Interviewer: The target is a bacterial HNH domain-containing protein: MTNNNNSILGYHSKYHSKPTNCQLCMRKISLTFHHLIPKKMHRRTFFRKTHTRDALNQGIWICRKCHSGLHKLFDEMTLAKQFNTLEKLKQNTAVQKHVTWVAKQKVTD

The starting nanobody is: QLQLVESGGGLVQAGGSMRLSCAASRNIDIYEMGWHRQAPGKQRELVAKILGKVKDYADSVKGRFTISRDNTKNTVYLQMNSLKVEDTAVYYCAAYDYSSSRWYWGQGTQVTVSS

Computed backbone of the complex, before any changes:
Amino acid sequence: MTNNNNSILGYHSKYHSKPTNCQLCMRKISLTFHHLIPKKMHRRTFFRKTHTRDALNQGIWICRKCHSGLHKLFDEMTLAKQFNTLEKLKQNTAVQKHVTWVAKQKVTD
Amino acid sequence: QLQLVESGGGLVQAGGSMRLSCAASRNIDIYEMGWHRQAPGKQRELVAKILGKVKDYADSVKGRFTISRDNTKNTVYLQMNSLKVEDTAVYYCAAYDYSSSRWYWGQGTQVTVSS
């Protein structure tokens, strides 16, 4: 199944169909699941009190290079509080720069 | 409400250096902090920004300016080296909160570079 977007914003649950393309760089390559609120943050009082379990499990399917890049750029609290949607990630210029670089890489990773 | 107060501006000769400071009224760790500038008759432009360990600069200042932060003092700095007359502007500290899409601005500090 291609990315038939079960959410208006293209978000997925880990347990639903995953798209064929990386949601950041658009390469057709093996994907990993990135929790928009990373799992280590799920036990923090703020996130437990402000989000349902379903909201905490929301994420995006991105290739390993994009996924690793996000964690090299930002710590998990910053990802959880500042970049908790795909659109916010796409707005950030450091993310844009990394994703542009990844998009040029060969499909071997 | 987050309040930002700039300091360190003034007059400097071309080729010289100057350090701007921006004191925040509370913790700034999660905000994207930045410096913007506005020269007379021109639009305000981004100079540098920092979020976590990630820094970004306008092309016109790369290699000459360095943004940094001291989380223990809730303070952001702009080290400006090799200053040029065209760097003359009012420099504003800014914070952007991605969670609310809200901007916070300081009052600005004048930097004047004389030839």
């Amino acid at each position: 199944m291609t990315n038939n977007n079960n959410s208006i914003l293209g978000y997925h649950s880990k347990y639903h169909s995953k798209p064929t393309n990386c949601q950041l760089c658009m390469r057709k390559i093996s994907l990993t699941f990135h929790h928009l609120i990373p799992k280590k943050m799920h036990r923090r009082t703020f996130f437990r009190k402000t989000h349902t379990r379903d909201a905490l499990n929301q994420g995006i399917w991105i290739c390993r290079k994009c996924h690793s890049g996000l964690h090299k750029l930002f710590d998990e609290m910053t990802l959880a509080k500042q970049f908790n949607t795909l659109e916010k990630l796409k707005q950030n210029t450091a993310v844009q720069k990394h994703v542009t670089w990844v998009a040029k890489q060969k499909v071997t990773d | 409400q987050l309040q930002l107060v700039e300091s360190g501006g003034g007059l400097v000769q071309a080729g010289g250096s100057m350090r701007l400071s921006c004191a925040a009224s509370r913790n700034i760790d999660i905000y994207e902090m930045g410096w913007h500038r506005q020269a007379p008759g021109k639009q305000r432009e981004l100079v540098a920004k920092i979020l976590g360990k990630v820094k970004d600069y306008a092309d016109s200042v790369k290699g000459r300016f360095t943004i940094s932060r001291d989380n223990t003092k809730n303070t952001v700095y702009l080290q400006m080296n090799s200053l040029k007359v065209e760097d003359t502007a009012v420099y504003y500290c800014a914070a952007y909160d991605y969670s609310s899409s809200r901007w916070y601005w300081g009052q600005g500090t004048q930097v004047t570079v004389s030839s």

Designer: Every structure and binding outcome here is a computer prediction rather than a measurement.

Interviewer: Can the I30L candidate out-bind the starting nanobody?

Designer: Yes, by a wide predicted margin, so it becomes the current lead. In the binder's CDR1, Ile30 only grazes target Lys81 and Gln82. Leu30 settles against both, reaches Met77 and Thr78, and adds a backbone hydrogen bond to Gln82. Leucine branches farther from the backbone, which probably suits this helical surface.

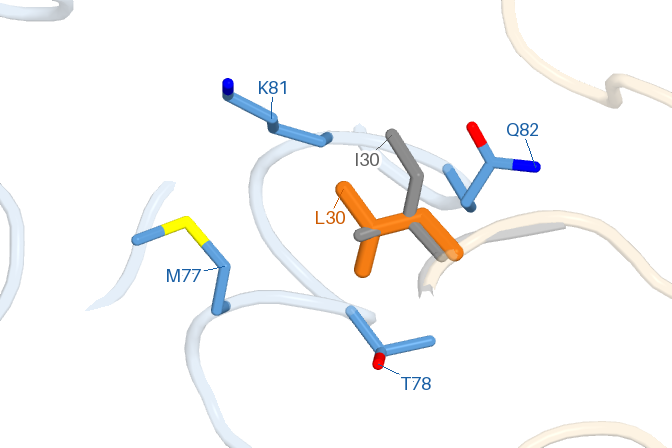
I30L beside target Met77, Thr78, Lys81 and Gln82, with the old side chain gray, the new one orange and target residues blue. Each close-up shows one of several predicted models, with close polar atoms joined by dashes; the description keeps to bonds found in a majority of the models.

Interviewer: Should V54W go into the affinity-maturation round?

Designer: No, it is predicted to undermine binding. Val54 in CDR2 rests on target Leu73, and tryptophan keeps that contact while adding Ala94. Its bulk may be awkward here despite the longer reach.

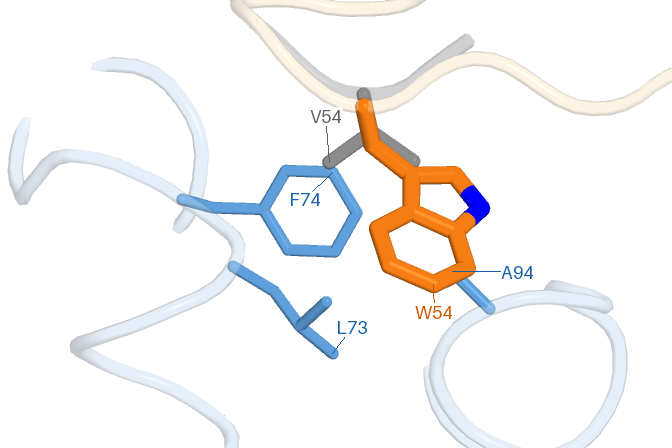
V54W near target Leu73, Phe74 and Ala94.

Interviewer: Before I put Y96R on the order sheet, does it hurt binding?

Designer: No, it's essentially neutral in the prediction, and the current lead stands. Tyr96 in CDR3 lies against target Gln91 and hydrogen-bonds to it. Arginine keeps just the bond, which may suffice.

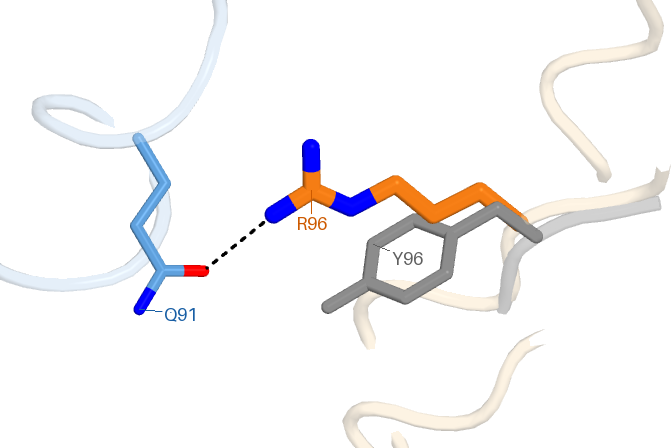
Y96R beside target Gln91.

Interviewer: Can L30S out-bind the current lead?

Designer: No, it is predicted to fall far short. This candidate has no reliable modelled placement, but serine is probably too small and polar to replace leucine against target Met77, Thr78, Lys81 and Gln82.

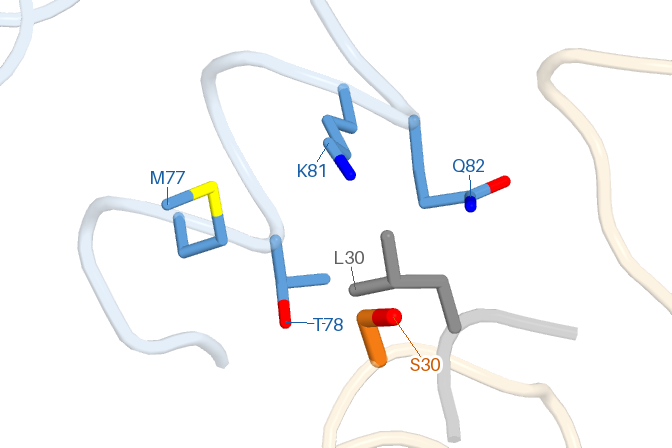
L30S with target Met77, Thr78, Lys81 and Gln82.

Interviewer: Does D56Y belong in affinity maturation?

Designer: It's optional: predicted binding seems unaffected, and it isn't carried forward. Asp56 in CDR2 forms a salt bridge with target Lys97. Tyrosine finds no lasting contact, while binder Val54 gains one with target Phe74, perhaps compensating.

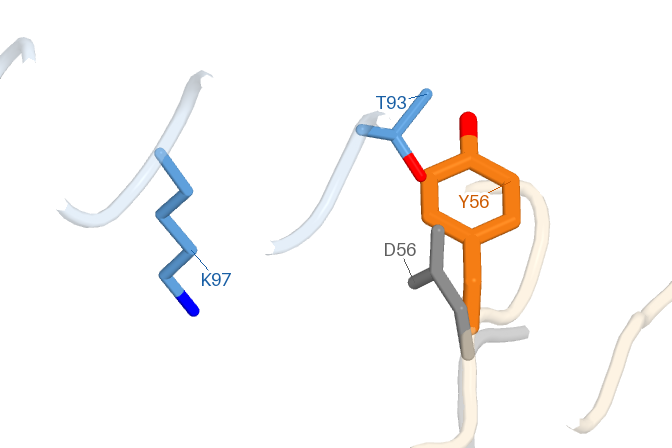
D56Y near target Thr93 and Lys97.

Interviewer: Before I order Y98M, does it hurt?

Designer: Yes, predicted binding suffers badly. Tyr98 in CDR3 nestles among target Gln82, Phe83, Gln91 and Asn92, hydrogen-bonding to Asn92. The candidate's binding position is uncertain, but methionine lacks both the ring and the hydroxyl that seem to suit this partly polar patch.

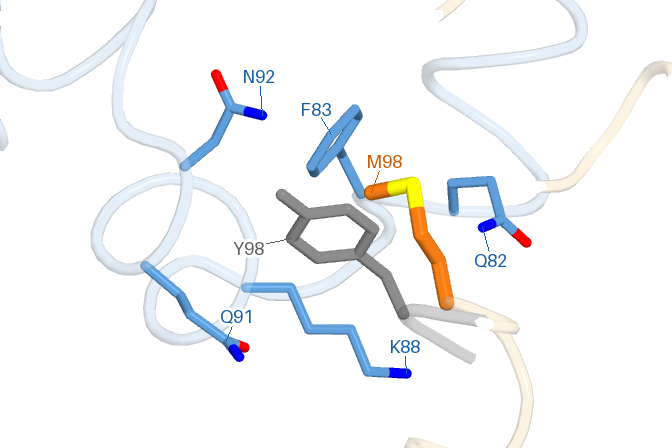
Y98M laid onto the earlier design's pose, with target Gln82, Phe83, Gln91 and Asn92.

Interviewer: Can V54A bind better than the current lead?

Designer: Yes, it is predicted to, and it takes over as the current lead. Valine touches target Leu73, whereas alanine sits against Phe74. Binder Lys53 now leans on target Leu73, and their backbones share a hydrogen bond. The smaller side chain may let CDR2 settle closer.

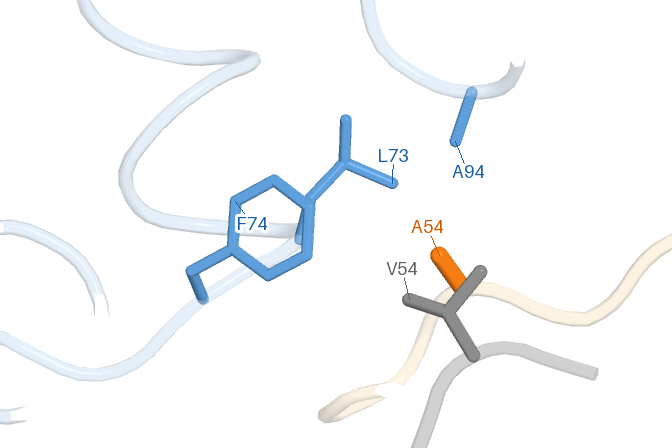
V54A near target Leu73, Phe74 and Ala94.

Interviewer: Should L51R go into the maturation round?

Designer: No, it severely undermines modelled binding. Leu51 in CDR2 fits against target Phe74, Thr78 and Phe83. Arginine yields no dependable arrangement, plausibly because it brings a long, charged side chain to a largely hydrophobic patch.

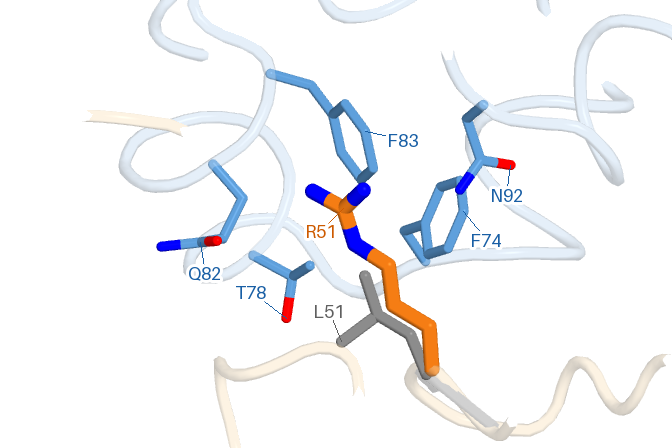
L51R laid onto the earlier design's pose, with target Phe74, Thr78 and Phe83.

Interviewer: Before L30N goes on the order sheet, does it cost any binding?

Designer: Yes, predicted binding suffers. Asparagine hydrogen-bonds to target Thr78 but gives up leucine's packing across Met77, Thr78, Lys81 and Gln82. That polar link apparently cannot replace broad nonpolar contact.

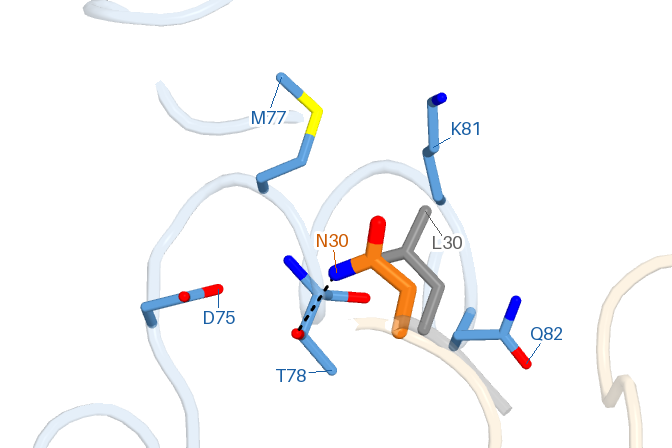
L30N with target Met77, Thr78, Lys81 and Gln82.

Interviewer: Can the K49N candidate beat the current lead?

Designer: No, its computed binding falls far short. Lys49 in CDR2 lies against target Thr93 and hydrogen-bonds to it. Asparagine, probably too short, holds no stable contact, and binder Lys53 also stops resting on target Leu73.

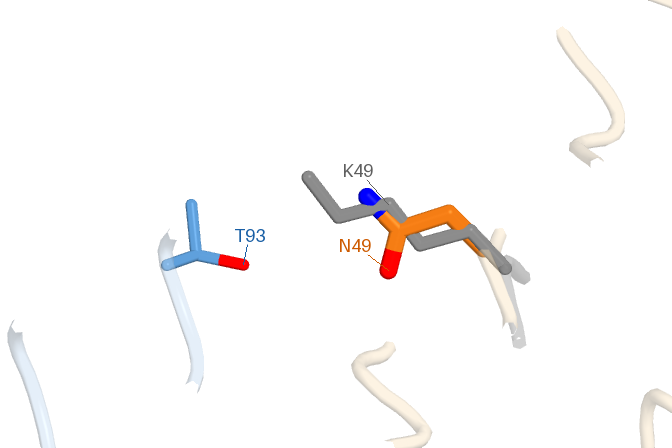
K49N near target Thr93.

Interviewer: Should affinity maturation include S99A?

Designer: It's optional, since modelled binding seems unchanged, and the current lead keeps serine. Either residue at this CDR3 position only skims target Lys81, Gln82 and Lys88, so the hydroxyl probably contributes little.

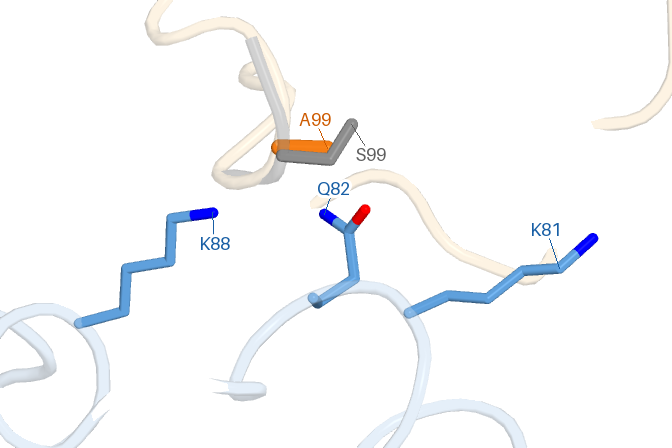
S99A near target Lys81, Gln82 and Lys88.

Interviewer: Before I order L51V, does it harm binding?

Designer: Yes, the predicted loss is large, and the candidate cannot be placed with confidence. Valine is hydrophobic but shorter than leucine, so it may fail to span target Phe74, Thr78 and Phe83. Taken with L51R, this suggests that both shape and chemistry matter.

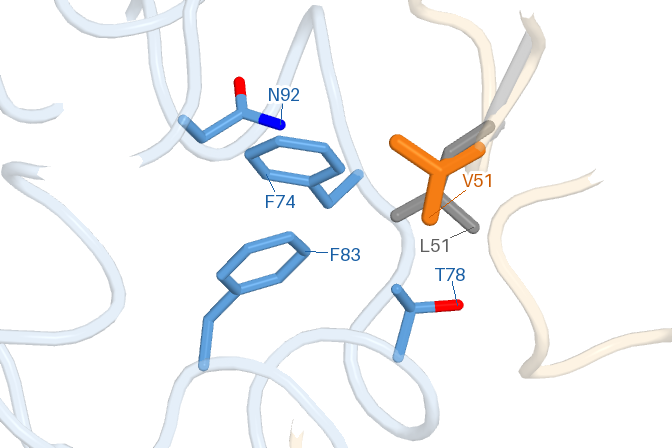
L51V with target Phe74, Thr78 and Phe83.

Interviewer: Can D97H out-bind the current lead?

Designer: No, it trails far behind in the prediction. Asp97 in CDR3 hydrogen-bonds to target Gln82. Histidine does too and also presses against it, while binder Ser99 gains a backbone hydrogen bond to that glutamine. These contacts don't explain the loss.

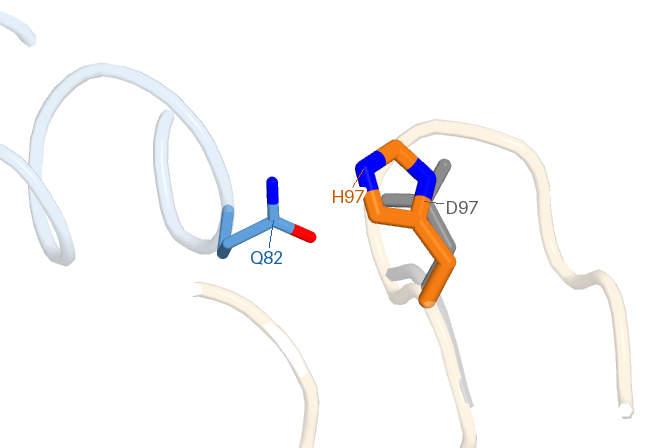
D97H beside target Gln82.

Interviewer: Should K53D enter the maturation round?

Designer: No, it is expected to weaken binding sharply. Lys53 in CDR2 holds target Leu73 through packing and a backbone hydrogen bond, while aspartate leaves the complex uncertain. The shorter side chain or reversed charge could be responsible.

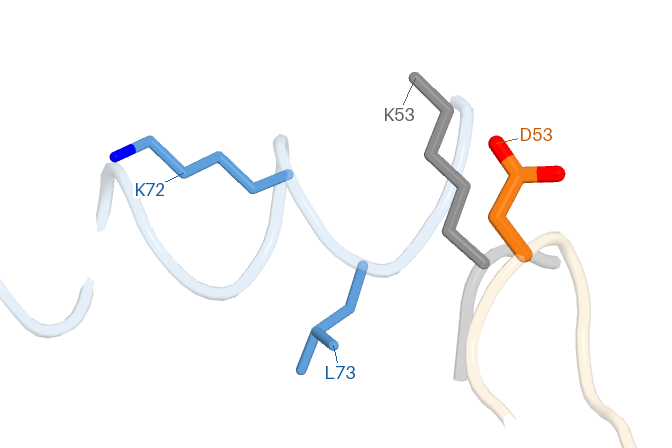
K53D laid onto the earlier design's pose, with target Lys72 and Leu73.

Interviewer: Before I add Y96S to the order, does it hurt?

Designer: Yes, computed binding drops steeply. In the current lead, Tyr96 only brushes target Gln82 and Gln91, yet serine gives no trustworthy placement. Such light contacts don't account for that.

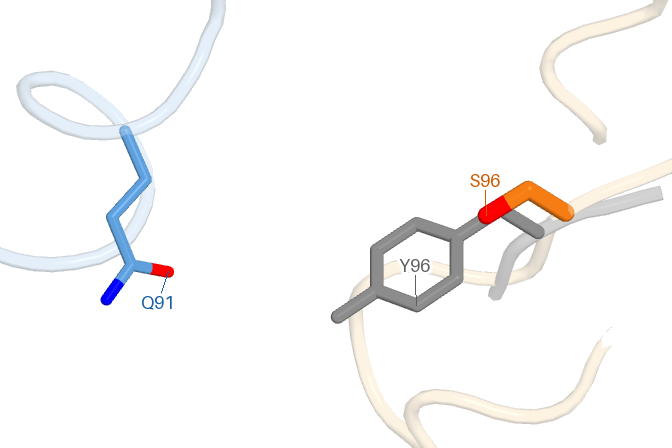
Y96S beside target Gln91.

Interviewer: Can D56Q out-bind the current lead?

Designer: No, the prediction is a tie, so aspartate stays. Here Asp56 hydrogen-bonds to target Thr93 and pairs with Lys97. Glutamine keeps the hydrogen bond without the salt bridge, and binder Lys49 loses its packing against target Thr93. As with D56Y, the charge pair looks dispensable.

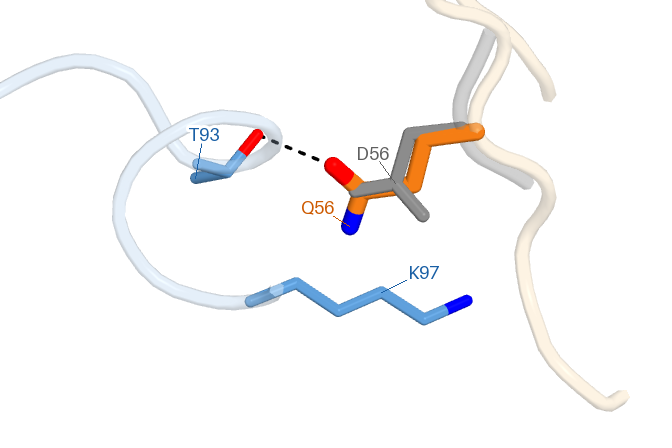
D56Q near target Thr93 and Lys97.

Interviewer: Should Y96N go into affinity maturation?

Designer: No, it greatly undermines predicted binding. Tyrosine's faint contact with target Gln82 and Gln91 shrinks to Gln82, and binder Lys53 no longer rests on target Leu73. Since arginine is tolerated in an earlier lead while serine and asparagine fare poorly here, a large side chain at 96 may support the binding loops.

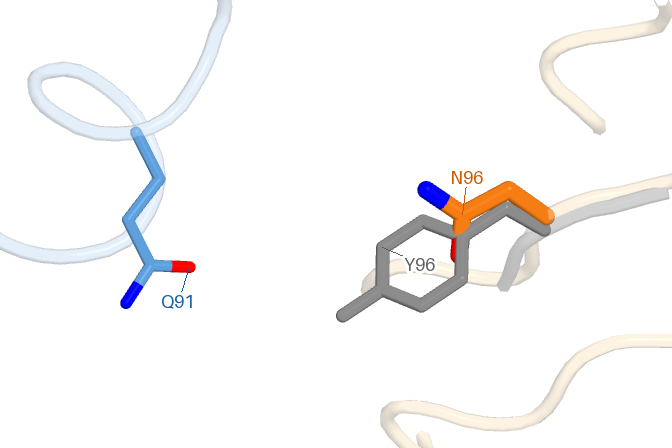
Y96N beside target Gln91.

Interviewer: Which design is best overall?

Designer: The one carrying I30L and V54A, with a confidently modelled interface and far better predicted binding than the start: QLQLVESGGGLVQAGGSMRLSCAASRNIDLYEMGWHRQAPGKQRELVAKILGKAKDYADSVKGRFTISRDNTKNTVYLQMNSLKVEDTAVYYCAAYDYSSSRWYWGQGTQVTVSS

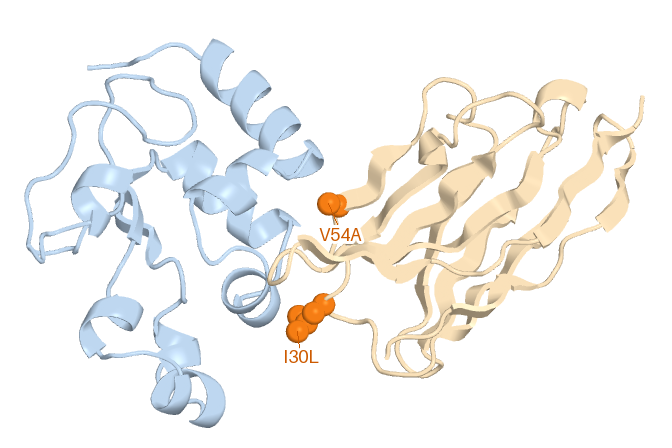
The final complex, with the target pale blue, the binder pale orange and the I30L and V54A side chains as orange spheres.

Interviewer: What does this target want from a binder?

Designer: The predictions favor well-fitted hydrophobic side chains: binder Leu30 across target Met77, Thr78, Lys81 and Gln82, and binder Leu51 against target Phe74, Thr78 and Phe83. They also favor the ring and hydroxyl of binder Tyr98 beside target Phe83 and Asn92, and a small binder residue at 54, which seems to let Lys53 meet target Leu73.

Among polar contacts, they prefer the binder's long Lys49 at target Thr93 and its Asp97 at target Gln82. Binder Glu32 hydrogen-bonds to target Asn92, though no mutation tests it. Binder position 96 appears to need size, while 56 and 99 tolerate the substitutions tried.

In the binder, the predictions argue against small polar residues at 30 or 96, arginine or valine at 51, and bulk at 54. They also disfavor asparagine at 49, aspartate at 53, histidine at 97 and methionine at 98. Added contacts alone do not guarantee better predicted binding.